Substitutions in a nanobody against SecB

The target was the protein-export protein SecB from Succinivibrio dextrinosolvens.

Target sequence: MSDNATSQQNQPAFDILRLYSKDCSLETPNIPQIFSKEWKPEIKIDFEAKPLKLNDETYEVDLRVTATCKIGEDVAFICEVHQAGLFLIKNVDEATLDYLLSGVAPNILFPYAREHISTLVNKATFPPLTLRPINFEAMYRSRQQEAAAKSDVANGADSEQAPQA

Starting nanobody, numbered sequentially along the chain: QVQLQESGGGLVQPGGSLRLSCAASGDTSGIRAVGWYRQAPGHQRELVAVKKQFIKAKYTESVKGRFTISRDNARKMVYLQMNSLKPEDTAVYYCNAESYRWSEDGFEPYDYWGQGTQVTVSS

This is the structural model for those sequences.
């Protein structure tokens, strides 16, 4: 049976305190004329995660996802959501903190952002837009490997294994 | 969309000091990491210092205790204070910034690089 008070003060923790939308927008600058065009969309998706430290143990991560859809040169829609969460993160080293903020938290947030974008686009009666799944943890690991390669060309440098999925 | 410009390089005697500056322009809000790299003639580029958001700065072993990276977000500046300079510190120094943005085509952290500034430490 654990000694709850002492053990939990020193234990690593990562908890979701709250998930919420901070902002969303849908712009449809060429309605209703775009409805007469054949549906041949070209969709570009851009996303960015921004962490904010609120106190010693609490962080917000704000995931922005922007979908821009064009038919030819005409914009059908621009849809943007800011899906955020408050996370309790304590008793972790700096490498783990970076991983949690840049990989794990965006992974948790993305499905909510994806559904929110789909819902907004549907309000304009465009065909459903379902973003493909994104593995932000894998992207984080790939980024760490690239950073190591940029900086480590000396003979005898120690190699570290990437975190396992 | 982010441009970096270094300044502050030059010729200095061993034991001297220089402060390199890197001015960032454009949309800097997504920059999560800043760094300094250097390249001596005939050598590959090597990391000198890196500072990620919320994480202590890290330095290559040969410069620990002598060099300090810092960032002024309000002024969009990155600095490298170089003290106790040695002839082996002679190199072109490059400012680097990394943003954590992704596009539909996959993970593409945007790496931004300056043009470099020459630091020469004469023996």

Every structure and outcome below was computed, and none was confirmed by experiment.

The first variant combined F54Y, I55D and E98R. In CDR2, F54 lay against target P51, L52, K53 and L101, and I55 against target E94 and D98; in CDR3, E98 formed a salt bridge with target K150. The result was a large predicted loss. No reliable pose emerged, but D55 and R98 would both have faced like charges.

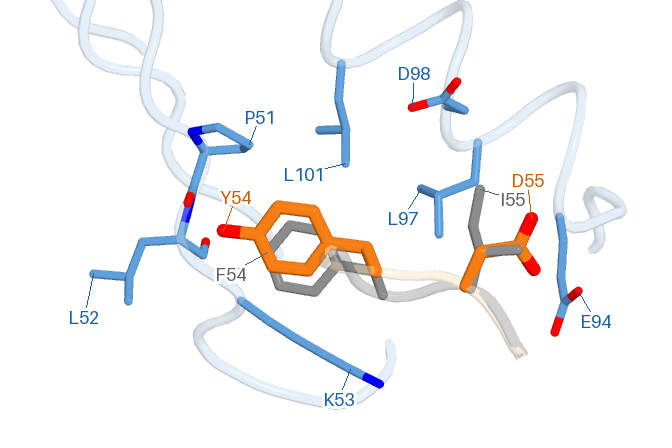
F54Y and I55D near target P51, E94, D98 and L101, with old side chains gray, new ones orange and target residues blue. Dashes in these pictures mark polar contacts in a single prediction; only those that persist from model to model count as bonds in the text.

N96S and E98P altered two neighbors of target K150, the first grazing it and the second pairing with its charge. This variant was predicted to bind far worse and could not be placed with confidence. Proline may have distorted the backbone besides removing the charge.

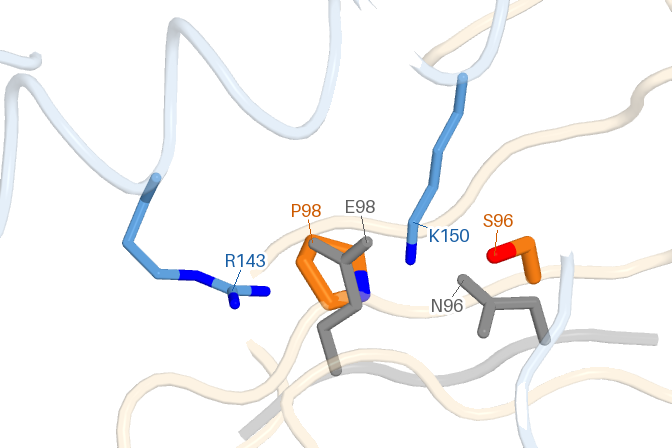
E98P and N96S near target R143 and K150.

G30T, F54E and D105N changed the packed phenylalanine and two peripheral residues: G30 brushed target E48 and K50, and D105 brushed target R132. The set was predicted to be severely damaging. Its pose was uncertain, but glutamate probably suited the largely nonpolar site of F54 poorly.

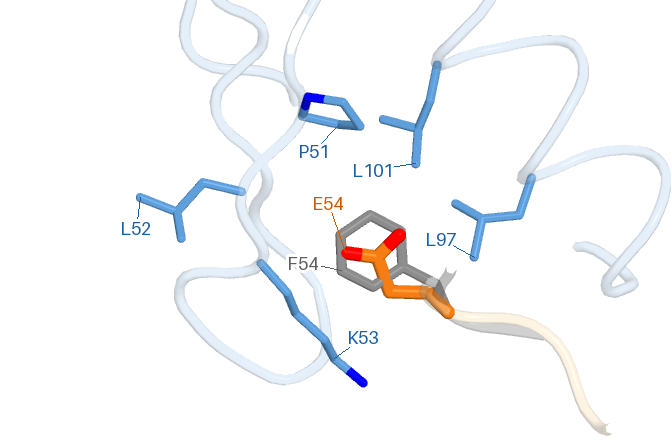
F54E beside target P51, L52, K53 and L101.

F54L put a smaller hydrophobic residue at that site, while P109Y replaced a proline resting on target R143. The variant was a far poorer predicted binder, with no dependable structure to show why.

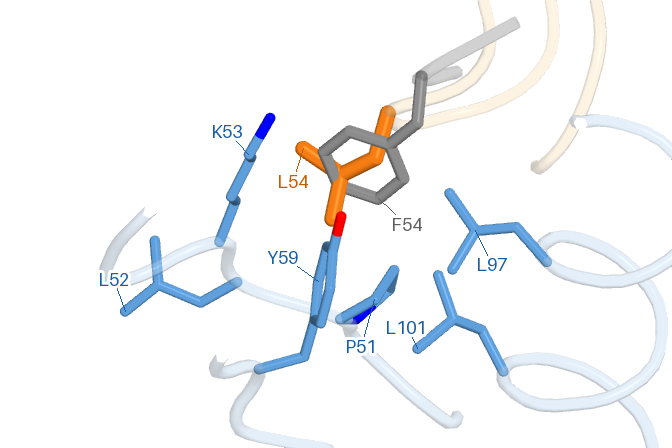
F54L beside target P51, K53, Y59 and L101.

G30S, I55L and K56T came next. G30 lay at the edge of the interface, I55 met target E94 and D98, and K56 touched target E94 and hydrogen-bonded to it through the backbone. This was a predicted gain and became the baseline. L55 kept the same partners, and T56 added a hydrogen bond to target E94. A short hydroxyl side chain may suit that carboxylate, although its effect was not isolated.

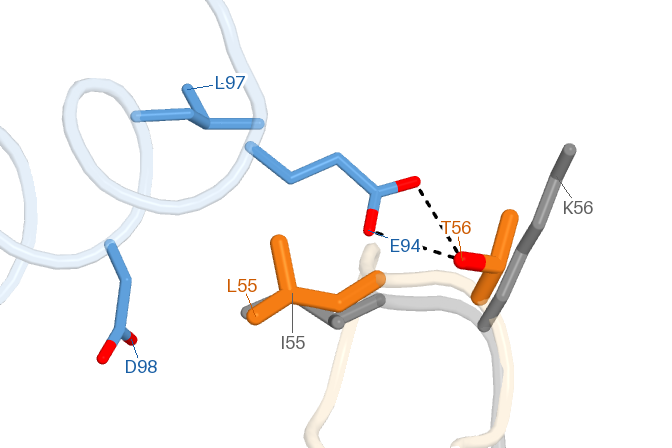
I55L and K56T beside target E94, L97 and D98.

S99G, E104Y and Y110W all fell in CDR3. S99 made a backbone hydrogen bond to target R143, E104 paired backbones with target I45 and formed a salt bridge with target R132, and Y110 contacted target R143 and E146. The variant was inferior by the score. In a shifted pose, G99 and W110 had no steady partners, while Y104 lay against target I45, R132 and I134. That packing apparently did not repay the lost backbone and charge pairing.

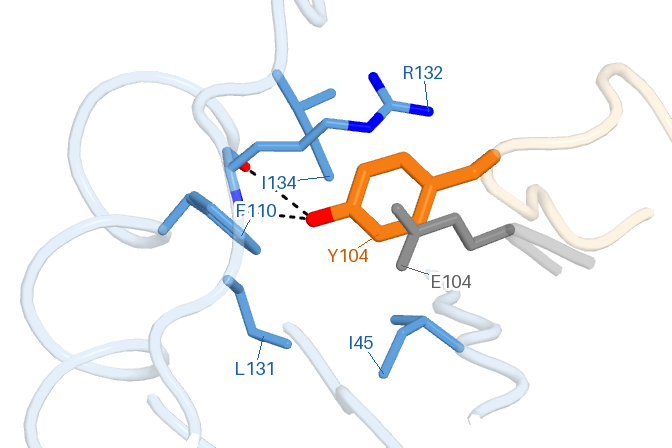
E104Y near target I45, R132 and I134.

K52R, E98Q and Y110L replaced three polar contributors. K52 bonded to target D98 and Q144, E98 to target K150, and Y110 to target E146. A large predicted loss followed. The complex had no trustworthy pose, so the cause remained open.

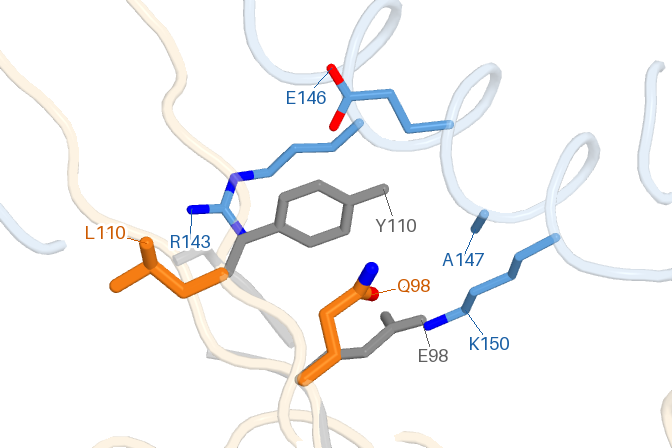
Y110L and E98Q near target R143, E146 and K150.

S29G, W102F and F107M were tried together. S29 hydrogen-bonded to target K50, W102 lay among target F47, E48, A49, F136 and M139, and F107 had no steady partner in this baseline. The combination was predicted to be advantageous and was carried forward. F102 kept the backbone pairing with target F47 and the packing on target F47, F136 and M139, while G29 reached target K50 through its backbone. Binder Y100 moved onto target A49 and K50, perhaps because the smaller ring let the loop settle differently.

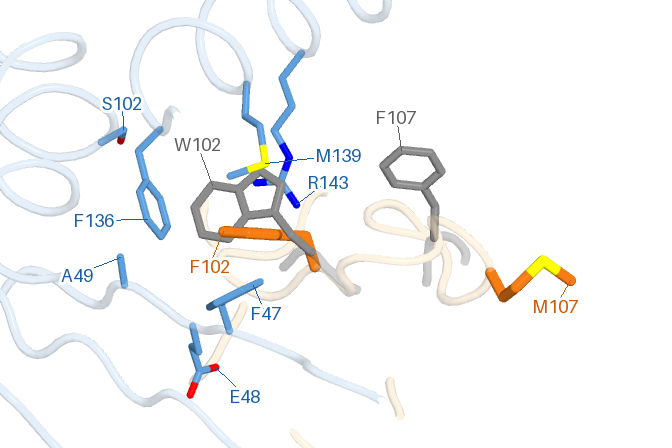
W102F and F107M near target F47, F136 and M139.

The next variant carried N96G, Y100L and R101F. N96 hydrogen-bonded to target K150, Y100 covered target A49 to P51, and R101 formed a salt bridge with target D46. It was predicted to bind much worse. G96 lost contact, L100 met target A49 and S102, and F101 merely rested on target D46. Binder D111 also lost its salt bridge to target K150, so weaker charge pairing was a plausible cause.

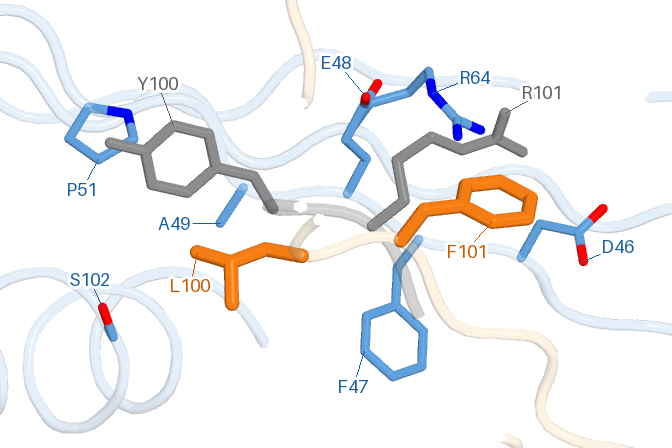
Y100L and R101F near target D46, E48, A49 and S102.

E98Q and S99Y changed a glutamate that by now had no steady contact and a serine whose backbone bonded to target R143. The pair gave a better predicted binder, which became the baseline. Q98 remained unengaged and Y99 only grazed target E48 and R143, so their own contacts explained little. The benefit may have come from the shifted pose, in which binder S30, R32 and F54 gained packing on target K50, P51 and Y59, respectively.

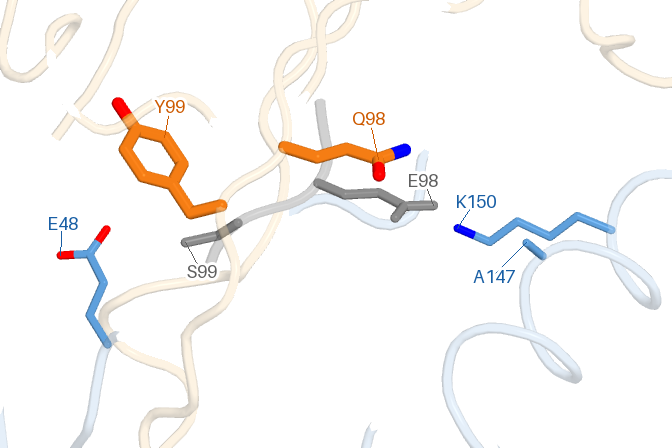
S99Y and E98Q near target E48, A147 and K150.

Y99R, S103T and E104Y replaced that lightly engaged tyrosine and two bonded residues. S103 hydrogen-bonded to target D46, and E104 held target K44 to D46 and R132. The outcome was a predicted loss. R99 gained a salt bridge with target E48 but approached the positive target R64, T103 lost the hydrogen bond, and Y104 again gave up the backbone pairing and salt bridge. The loop probably fitted the target strand less well.

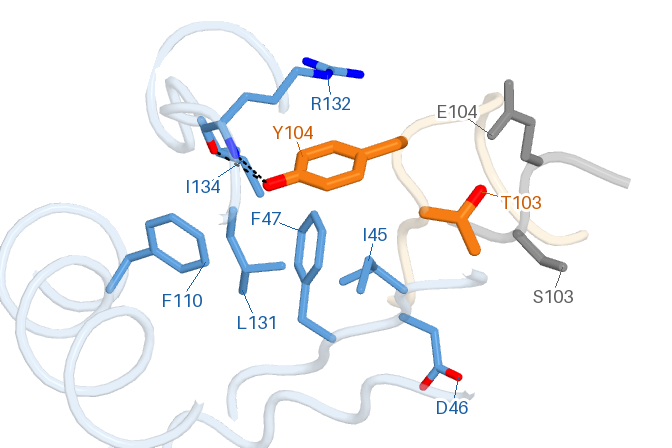
E104Y and S103T near target I45, D46 and R132.

T28I and G29D, at CDR1 positions without steady contacts, were combined with S103T at the serine bonded to target D46. This variant was far inferior by the score. I28 stayed free, D29 skimmed target K50, and T103 lost the hydrogen bond. Binder Y100 also parted from target A49, suggesting a disturbance along the loop.

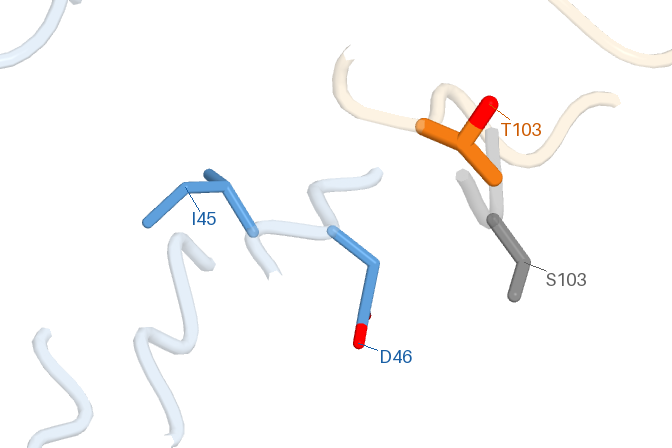
S103T beside target I45 and D46.

F54L and S103M changed the same serine and the ring lying on target P51, L52, K53, Y59 and L101. Together they were predicted to be very damaging. L54 no longer reached target L52 or L101, and M103 touched target D46 without a hydrogen bond. Leucine seemed too small to cover the patch, and methionine lacked a hydroxyl for the aspartate.

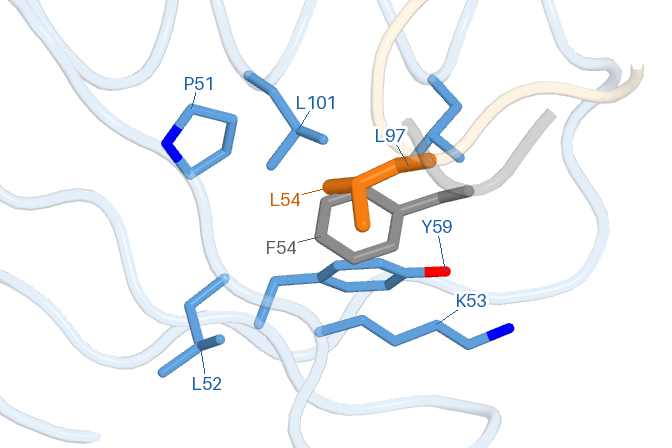
F54L among target P51, L52, Y59 and L101.

S103T, E104M and D111N altered the partners of target D46, R132 and K150, respectively. The predicted loss was large. T103 made only glancing contacts, M104 lay on target I45 and R132 without polar bonds, and N111 disengaged. Removing acids that faced basic target residues likely contributed.

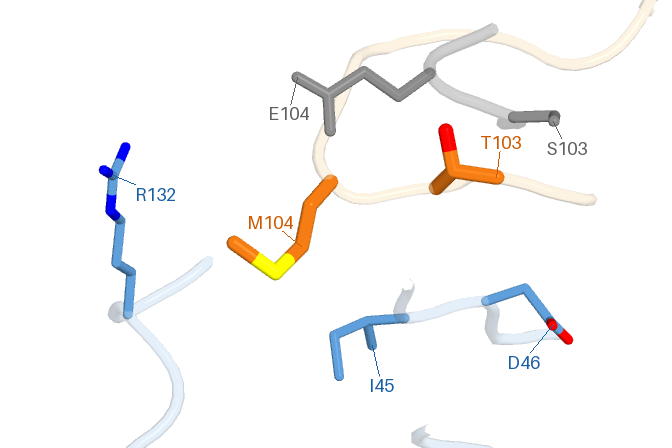
E104M and S103T near target I45, D46 and R132.

Another variant joined Y100M, Y110H and D111F. Y100 packed against target A49 and S102 and hydrogen-bonded to the backbone of target S102 and F136, Y110 bonded to target E146, and D111 paired with target K150. It was a much poorer predicted binder. M100 kept its backbone pairing with target A49 and H110 still touched target R143, but the other hydrogen bonds of both tyrosines vanished, as did the salt bridge. Packing alone appeared insufficient.

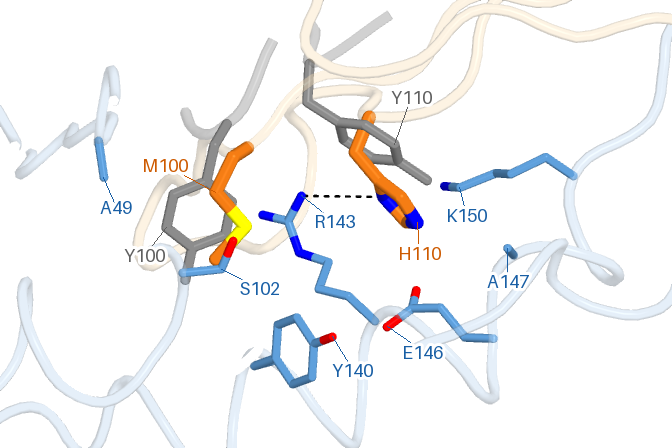
Y100M and Y110H near target A49, S102, R143 and E146.

The best design was the baseline reached with E98Q and S99Y, which also carried S29G, G30S, I55L, K56T, W102F and F107M. It was predicted to bind far better than the starting nanobody, with moderate confidence in the modelled interface.

Final sequence: QVQLQESGGGLVQPGGSLRLSCAASGDTGSIRAVGWYRQAPGHQRELVAVKKQFLTAKYTESVKGRFTISRDNARKMVYLQMNSLKPEDTAVYYCNAQYYRFSEDGMEPYDYWGQGTQVTVSS

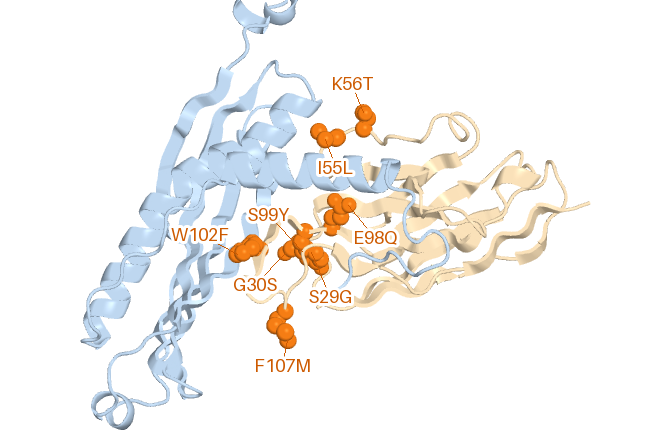
The final complex, with SecB pale blue, the nanobody pale orange and side chains that differ from the start as orange spheres.

The predictions favored a CDR3 running along the target strand, with binder Y100, F102 and E104 pairing backbones with target A49, F47 and I45. They preferred tyrosine at 100, phenylalanine at 102 and a small hydroxyl at 103 facing target D46. Complementary polar groups surrounded this core: binder R101 near target D46 and E48, E104 at target R132, Y110 at target E146, D111 at target K150, and R32 and K52 at target D98. In CDR2, they favored phenylalanine at 54 on the hydrophobic patch, with leucine at 55 and threonine at 56 beside target E94.

The predictions disfavored replacing binder F54 or Y100, enlarging S103, placing like charges together, and removing a charge while it was engaged in a salt bridge. Because every variant combined substitutions, each preference at a single position remained an inference.